# Shaping a minibinder against the copper chaperone PCu(A)C

The surface that the binder covers on PCu(A)C, a copper chaperone from Roseibium, is made of β-strands rich in methionine and histidine, bordered by loops rich in glycine and proline. Every structure and change in binding described here comes from computation rather than experiment.

The target sequence, which may be one domain of the protein, is: MLVFAFSMAPASAGDNHSAHGKALSGDLSIMAAMSPAPAPGVGSVAVYLTFSNKSDRDVQLVAAESPAFAMGHMHKTVMTDGIMTMEPVAQITVPVGGSVMFEPNGLHIMLMGPKQSFTAGDRFPLTLILDTGKQVDTHVSVVKPGEVMVHDHGSMKMN

The starting design, a 63-residue minibinder with two helices and two strands, is: SEEEELVNLALTLLQIARETGLLPDEGLKIKVKDKNGNEIVVDPASSNLTIKDIKEKVKKYFQ

Each variant is made from the best design so far, called the current lead, and is compared with it.

## The first helix and its neighboring loop and strand

The first variant combines L22S, in a binder loop, with V41E, in the second strand, and is predicted to bind better. The starting design has no reliable placement on the target, whereas this one settles with S22 hydrogen-bonded to target N105. Binder E41 makes no lasting contact. A small polar side chain plausibly suits the target's asparagine, though either replacement could be responsible. Both are carried forward.

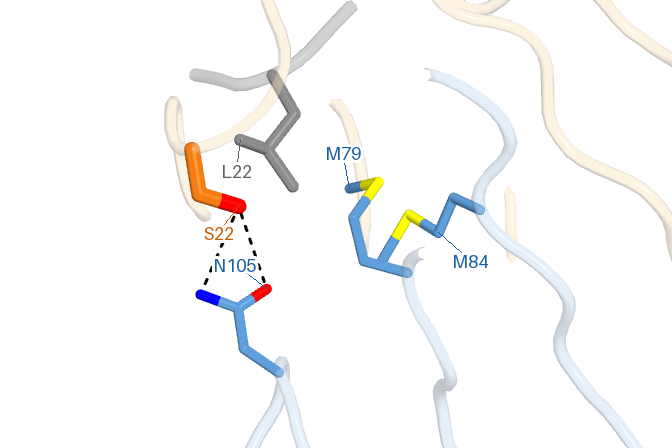
L22S is shown near target M79, M84 and N105, with the old side chain gray, the new one orange and target residues blue. Dashes in these pictures mark polar contacts in a single prediction; the text follows the consensus of the predictions, so the two can differ.

With E5I and E19L in the first helix and I30W in the first strand, computed binding goes down. In the current lead, E5 rests against target M71, E19 against target P145 and G146, and I30 against target M84. The variant has no dependable pose, so the cost of removing charges cannot be separated from that of adding a bulky ring.

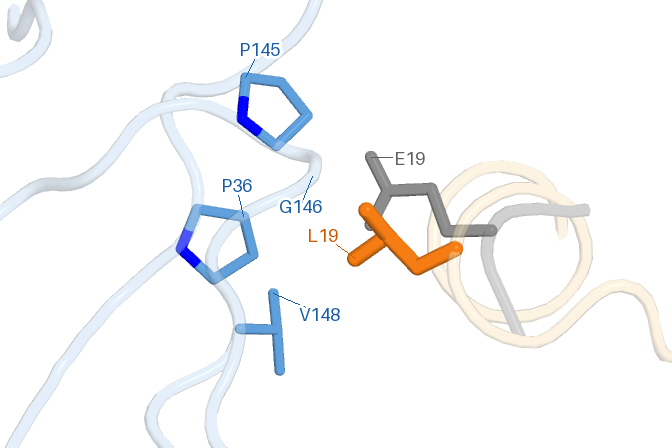
E19L is shown with target P36, P145, G146 and V148.

K29R alone, in the first strand, leaves predicted binding about the same. The lysine's backbone hydrogen-bonds to those of target G82 and M84. Arginine keeps the bond to M84, loses the one to G82 and leans on target I83. Backbone pairing probably accommodates either long, positive side chain. The current lead keeps K29.

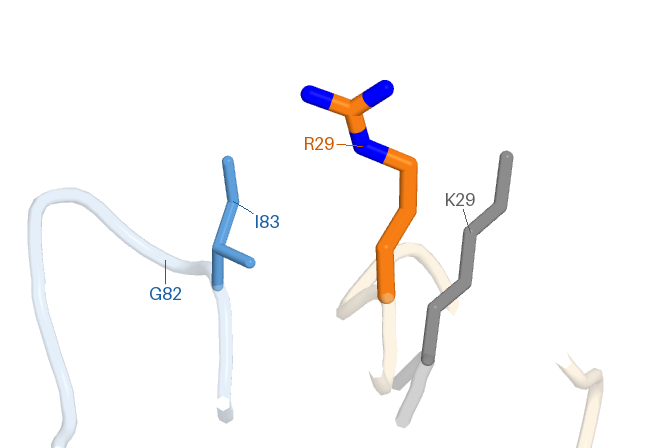
K29R appears beside target G82 and I83.

Pairing E19L with K29R gives a poorer predicted binder. No clear pose remains to preserve the contacts of E19 with target P145 and G146, or the backbone pairing of K29. Since K29R alone is neutral, suspicion falls on E19L, at least in this version of the binder.

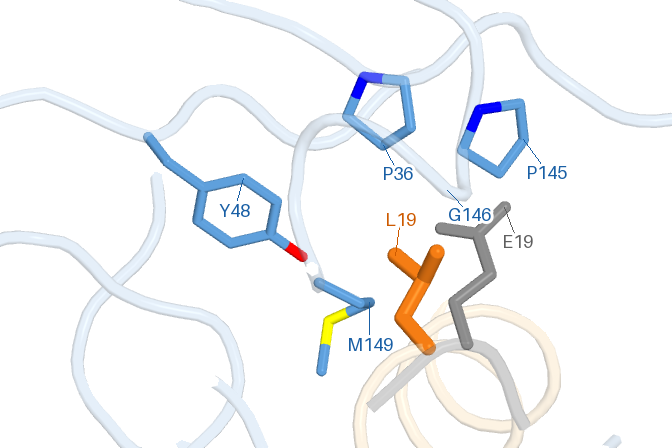
E19L is drawn among target P36, Y48, P145, G146 and M149.

The combination of L9F, E19P and K33R is predicted to bind far worse. Beforehand, L9 in the first helix nestles against target H75, M110 and M112, while K33 in the first strand pairs with the backbone of target M86 and forms a salt bridge to target E87. Afterward, the binder cannot be placed reliably. Phenylalanine may crowd the leucine's site, and proline may distort the helix near target P145, but neither effect is isolated.

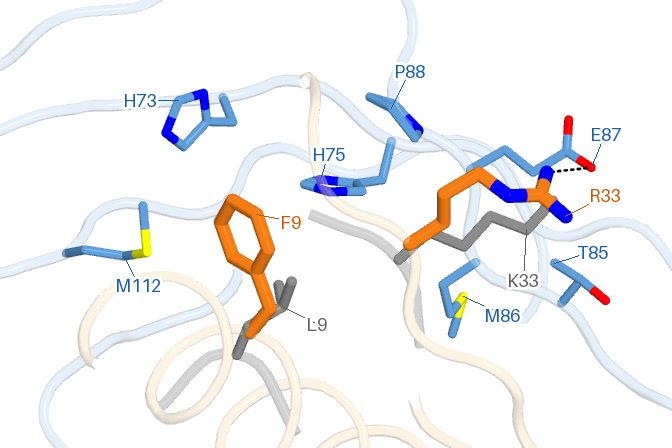
K33R and L9F are shown with target residues including H75, M86, E87 and M112.

## The helix face along the target's loops and strands

N8D and I16L, both in the first helix, are expected to reduce affinity. In the current lead, N8 hydrogen-bonds to the backbone of target G43, and I16 fits against target A46, P104 and H108. The variant's placement is uncertain. Aspartate lacks asparagine's hydrogen-bond donor and leucine branches differently from isoleucine, so either seemingly modest replacement could matter.

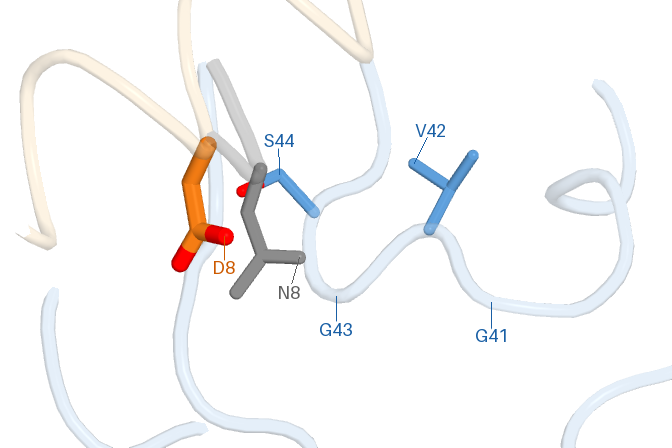
N8D is shown beside target G41, V42, G43 and S44.

With N8E and the loop replacement P24K, the modelled interface improves. E8 hydrogen-bonds to the backbone of target G43, as asparagine does, and also reaches the backbone and side chain of target S44. Binder position 24 has no stable contact before or after. Elsewhere, binder L13 gains packing on target M84 and T85, T12 trades target S44 and V45 for M86, and E5 leaves target M71. Glutamate's reach may help reseat the helix, although P24K could contribute. Both join the current lead.

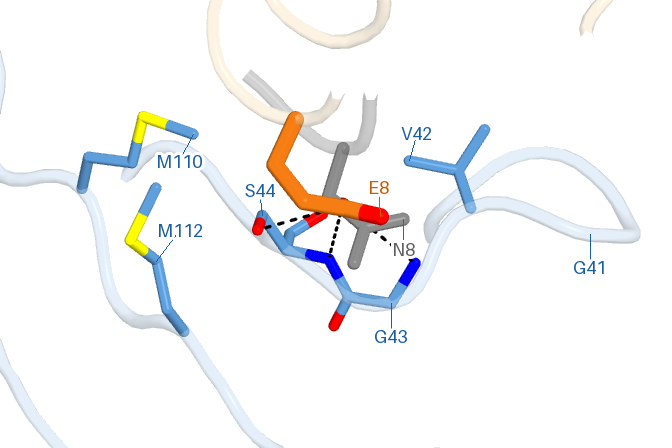
N8E is shown with target G43, S44, M110 and M112.

T12H, Q15E and E19L, all in the first helix, make no real difference to computed binding. H12 retains the threonine's contact with target M110 and exchanges target M86 for A46. E15 loses the glutamine's hydrogen bond to the backbone of target A37, and L19 keeps target P145 but not P36. Gains and losses may cancel, or the cost of E19L may depend on its surroundings. None is kept.

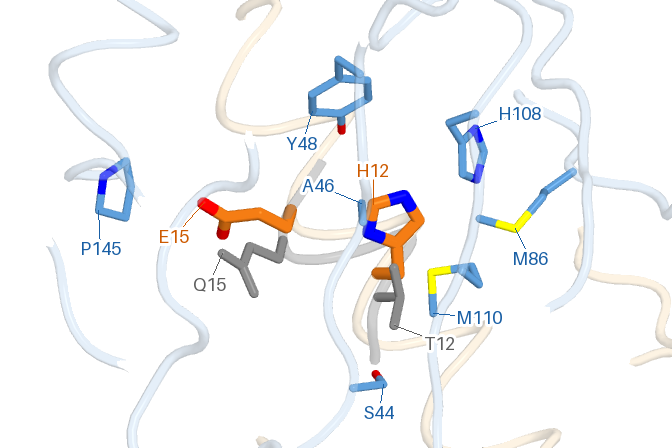
T12H and Q15E appear with target residues including A46, M86, M110 and P145.

When E8D accompanies the loop replacement L28H, computed binding drops sharply. The shorter aspartate touches target G43 and bonds through its backbone to target S44, but the glutamate's side-chain hydrogen bonds are gone. Binder position 28 moves from target M79 to G82, giving up a nonpolar leucine–methionine contact. Either a poorly placed charge or that lost packing could explain the drop.

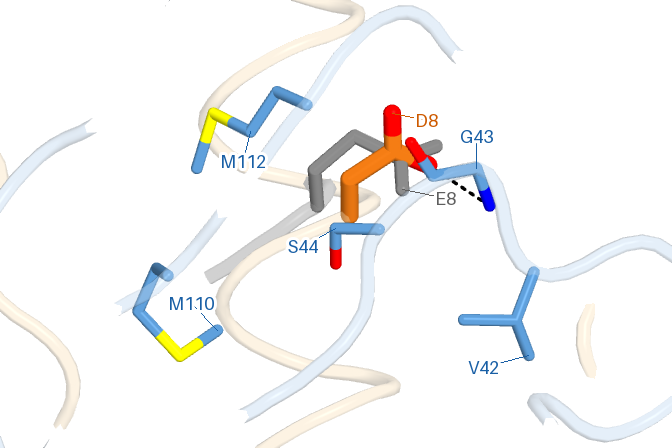
E8D is drawn near target V42, G43, S44, M110 and M112.

L9E with the loop replacement G21V yields a much poorer predicted binder. L9 lies against target H75 and M110, G21 has no steady partner, and the variant finds no convincing pose. Burying a charge beside methionine is probably costly, and valine may also strain a loop that relies on glycine's flexibility.

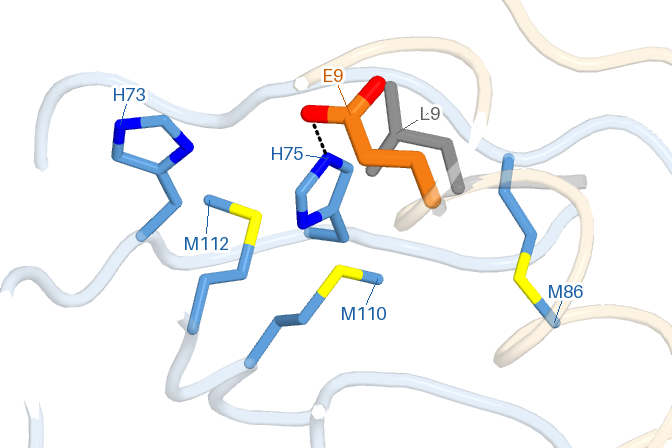
L9E is shown among target H73, H75, M86, M110 and M112.

E8A, E19A and I30M together leave expected affinity essentially unchanged. A8 gives up the hydrogen bonds to target G43 and S44 and rests on target M112 instead. A19 loses target P36 and P145, while binder position 30 only grazes target M84 in either form. Neither glutamate therefore seems indispensable, though the current lead retains both, along with I30.

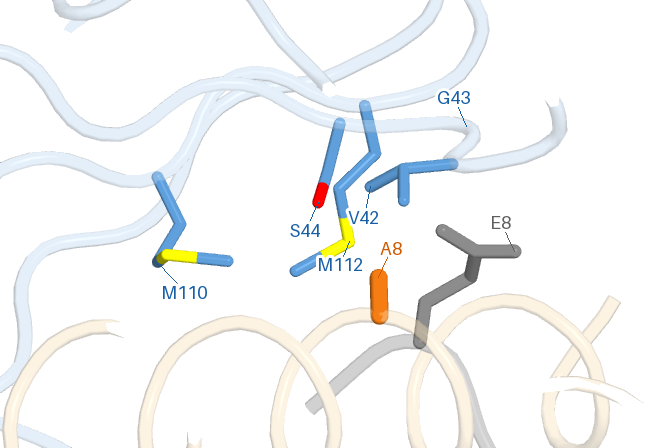
E8A is shown with target G43, S44, M110 and M112.

T12N, alone in the first helix, is predicted to bind better. Threonine packs between target M86 and M110, whereas asparagine stays against M110 and hydrogen-bonds to target H108. Binder I30 and V32 also gain packing on target M84 and M86, respectively, although E8 loses its bond to the backbone of target S44. The amide probably helps by giving a polar partner to a histidine set among methionines. N12 is carried forward.

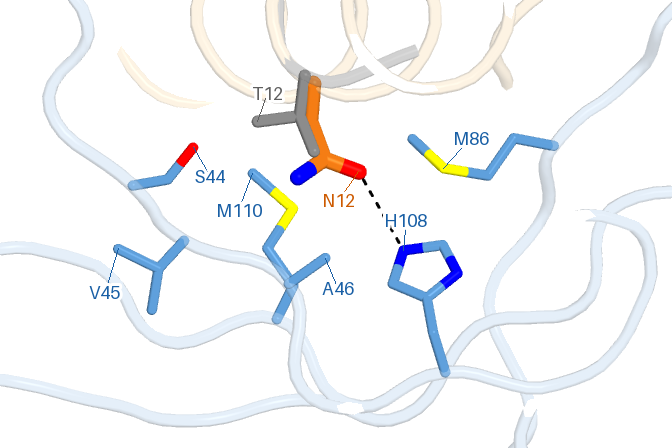
T12N appears with target residues including M86, H108 and M110.

With E8P alone, the modelled interface deteriorates greatly. Proline still touches target G43 but cannot make the glutamate's side-chain hydrogen bonds. Farther along, binder N12 and I16 both lose target H108, and V32 loses target M86. Because alanine is tolerated here in an earlier combination, the likelier cause is that proline, which lacks a backbone NH, disturbs the helix.

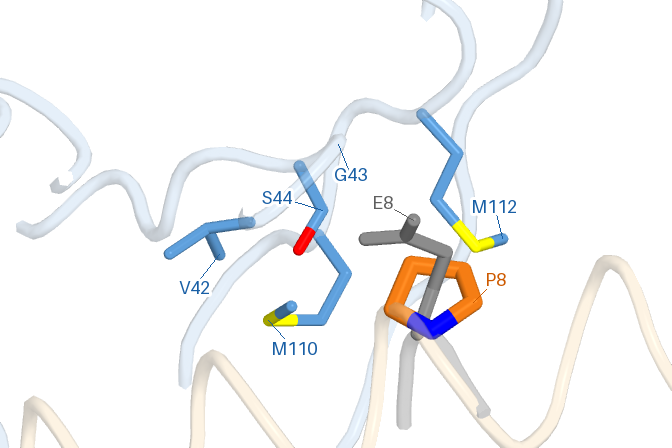
E8P is drawn beside target V42, G43, S44, M110 and M112.

## The strand pairing, the scaffold and the methionine patch

E19Q with K29G is expected to reduce affinity. Q19 only brushes target P145, where glutamate lies against both P36 and P145, and binder Q15 loses its bond to the backbone of target A37. G29 preserves the backbone pairing with target G82 and M84, but glycine may make the strand too flexible. The earlier tolerance of alanine at binder position 19 lends that reading some support.

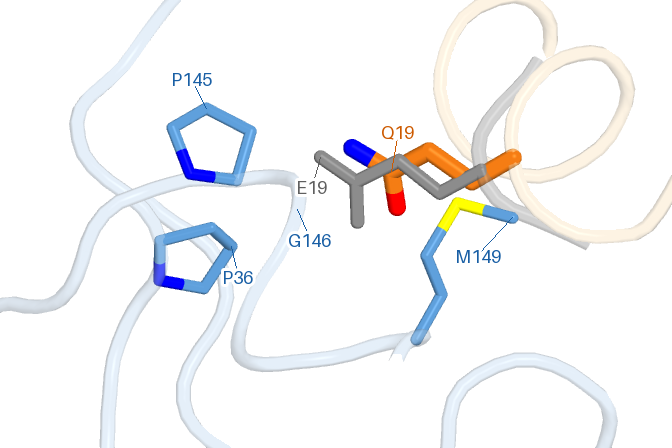
E19Q is shown near target P36, P145, G146 and M149.

With V42L in the binder's second strand, T50S in a loop and K57A in the second helix, computed binding goes up. None of these positions has a persistent target contact before or after, and the only change elsewhere is that binder I30 stops packing against target M84. The contacts do not explain the gain, which might arise within the binder's own fold. All three enter the current lead.

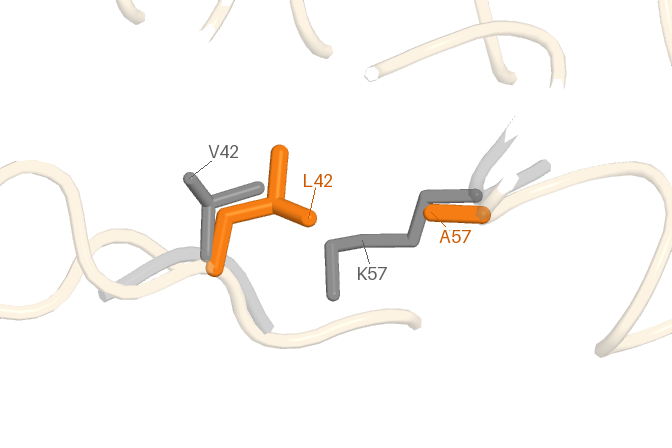
V42L and K57A are shown, with no target residue near enough to draw.

L9K and the loop replacement P44V make a poorer predicted binder. K9 keeps the leucine's contacts with target M86 and M110 but loses target H75, and binder position 44 has no regular contact either way. Binder K33 also loses its backbone bond to target M86 and its packing on target E87. Lysine's carbon chain may partly imitate leucine while its charge unsettles the nearby strand pairing, though P44V may share the blame.

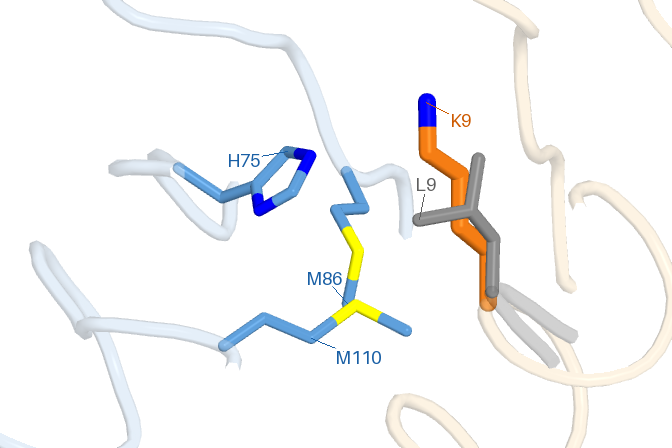
L9K appears with target H75, M86 and M110.

E8R, L9Y and E41K together are predicted to bind far worse. R8 merely skims the surface, without the glutamate's bond to target G43. Y9 retains target M110 but loses H75 and M86, and binder position 41 grazes target I83 as before. Binder K31 and K33 both lose their backbone bonds to target M86, suggesting that larger side chains on the helix pry the strand away.

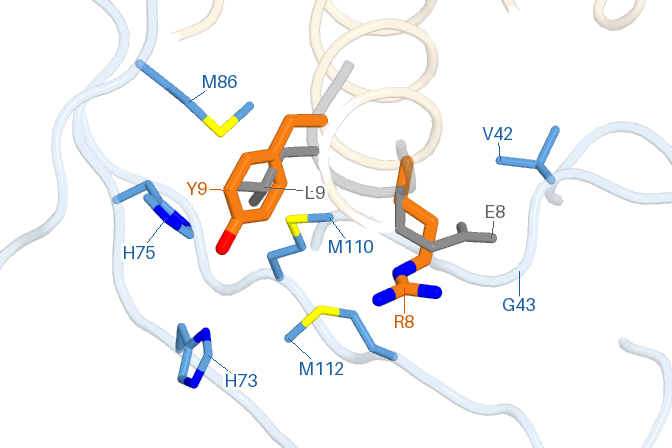
E8R and L9Y are shown with target residues including G43, H75, M86 and M110.

## The whole interface

The best design overall carries N8E, T12N, L22S, P24K, V41E, V42L, T50S and K57A. It is predicted to bind far better than the start, with a confidently modelled interface.

Its sequence is: SEEEELVELALNLLQIARETGSLKDEGLKIKVKDKNGNEIELDPASSNLSIKDIKEAVKKYFQ

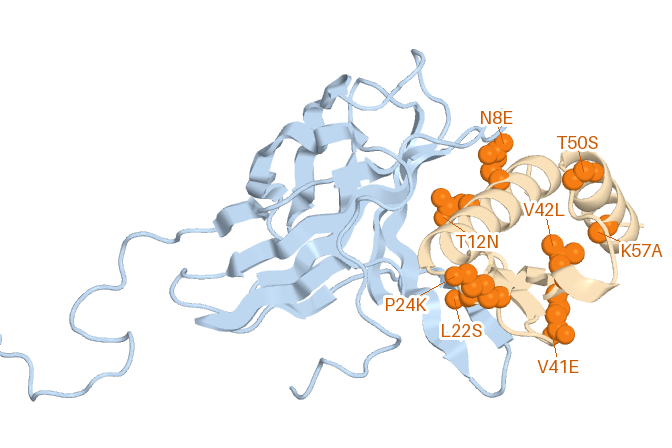
The whole complex shows the target in pale blue and the binder in pale orange, with side chains that differ from the start as orange spheres.

The predictions favor a binder that pairs a strand with the target and lays a helix beside it. The backbones of binder K29, K31 and K33 bond along target G82, M84 and M86, and K33 adds a salt bridge to target E87. Nonpolar side chains cover the target's methionines, with binder L13 and A17 on M84, V32 on M86 and L28 on M79. Leucine is the favored residue at binder position 9, against target H75, M86 and M110. Every aromatic or charged alternative tried there fares worse, though always alongside other replacements.

Around this packing, the predictions favor well-placed polar groups. The clearest case is asparagine at binder position 12, bonded to target H108. Binder E8 reaches the backbone of target G43, Q15 those of target A37 and A39, and E19 rests on target P36 and P145, although a variant with alanine at both 8 and 19 holds its ground.

The firmest thing to avoid is proline at binder position 8. With less certainty, because the replacements come in combinations, the predictions also disfavor aspartate or arginine at 8, proline at 19, histidine at 28 and glycine at 29.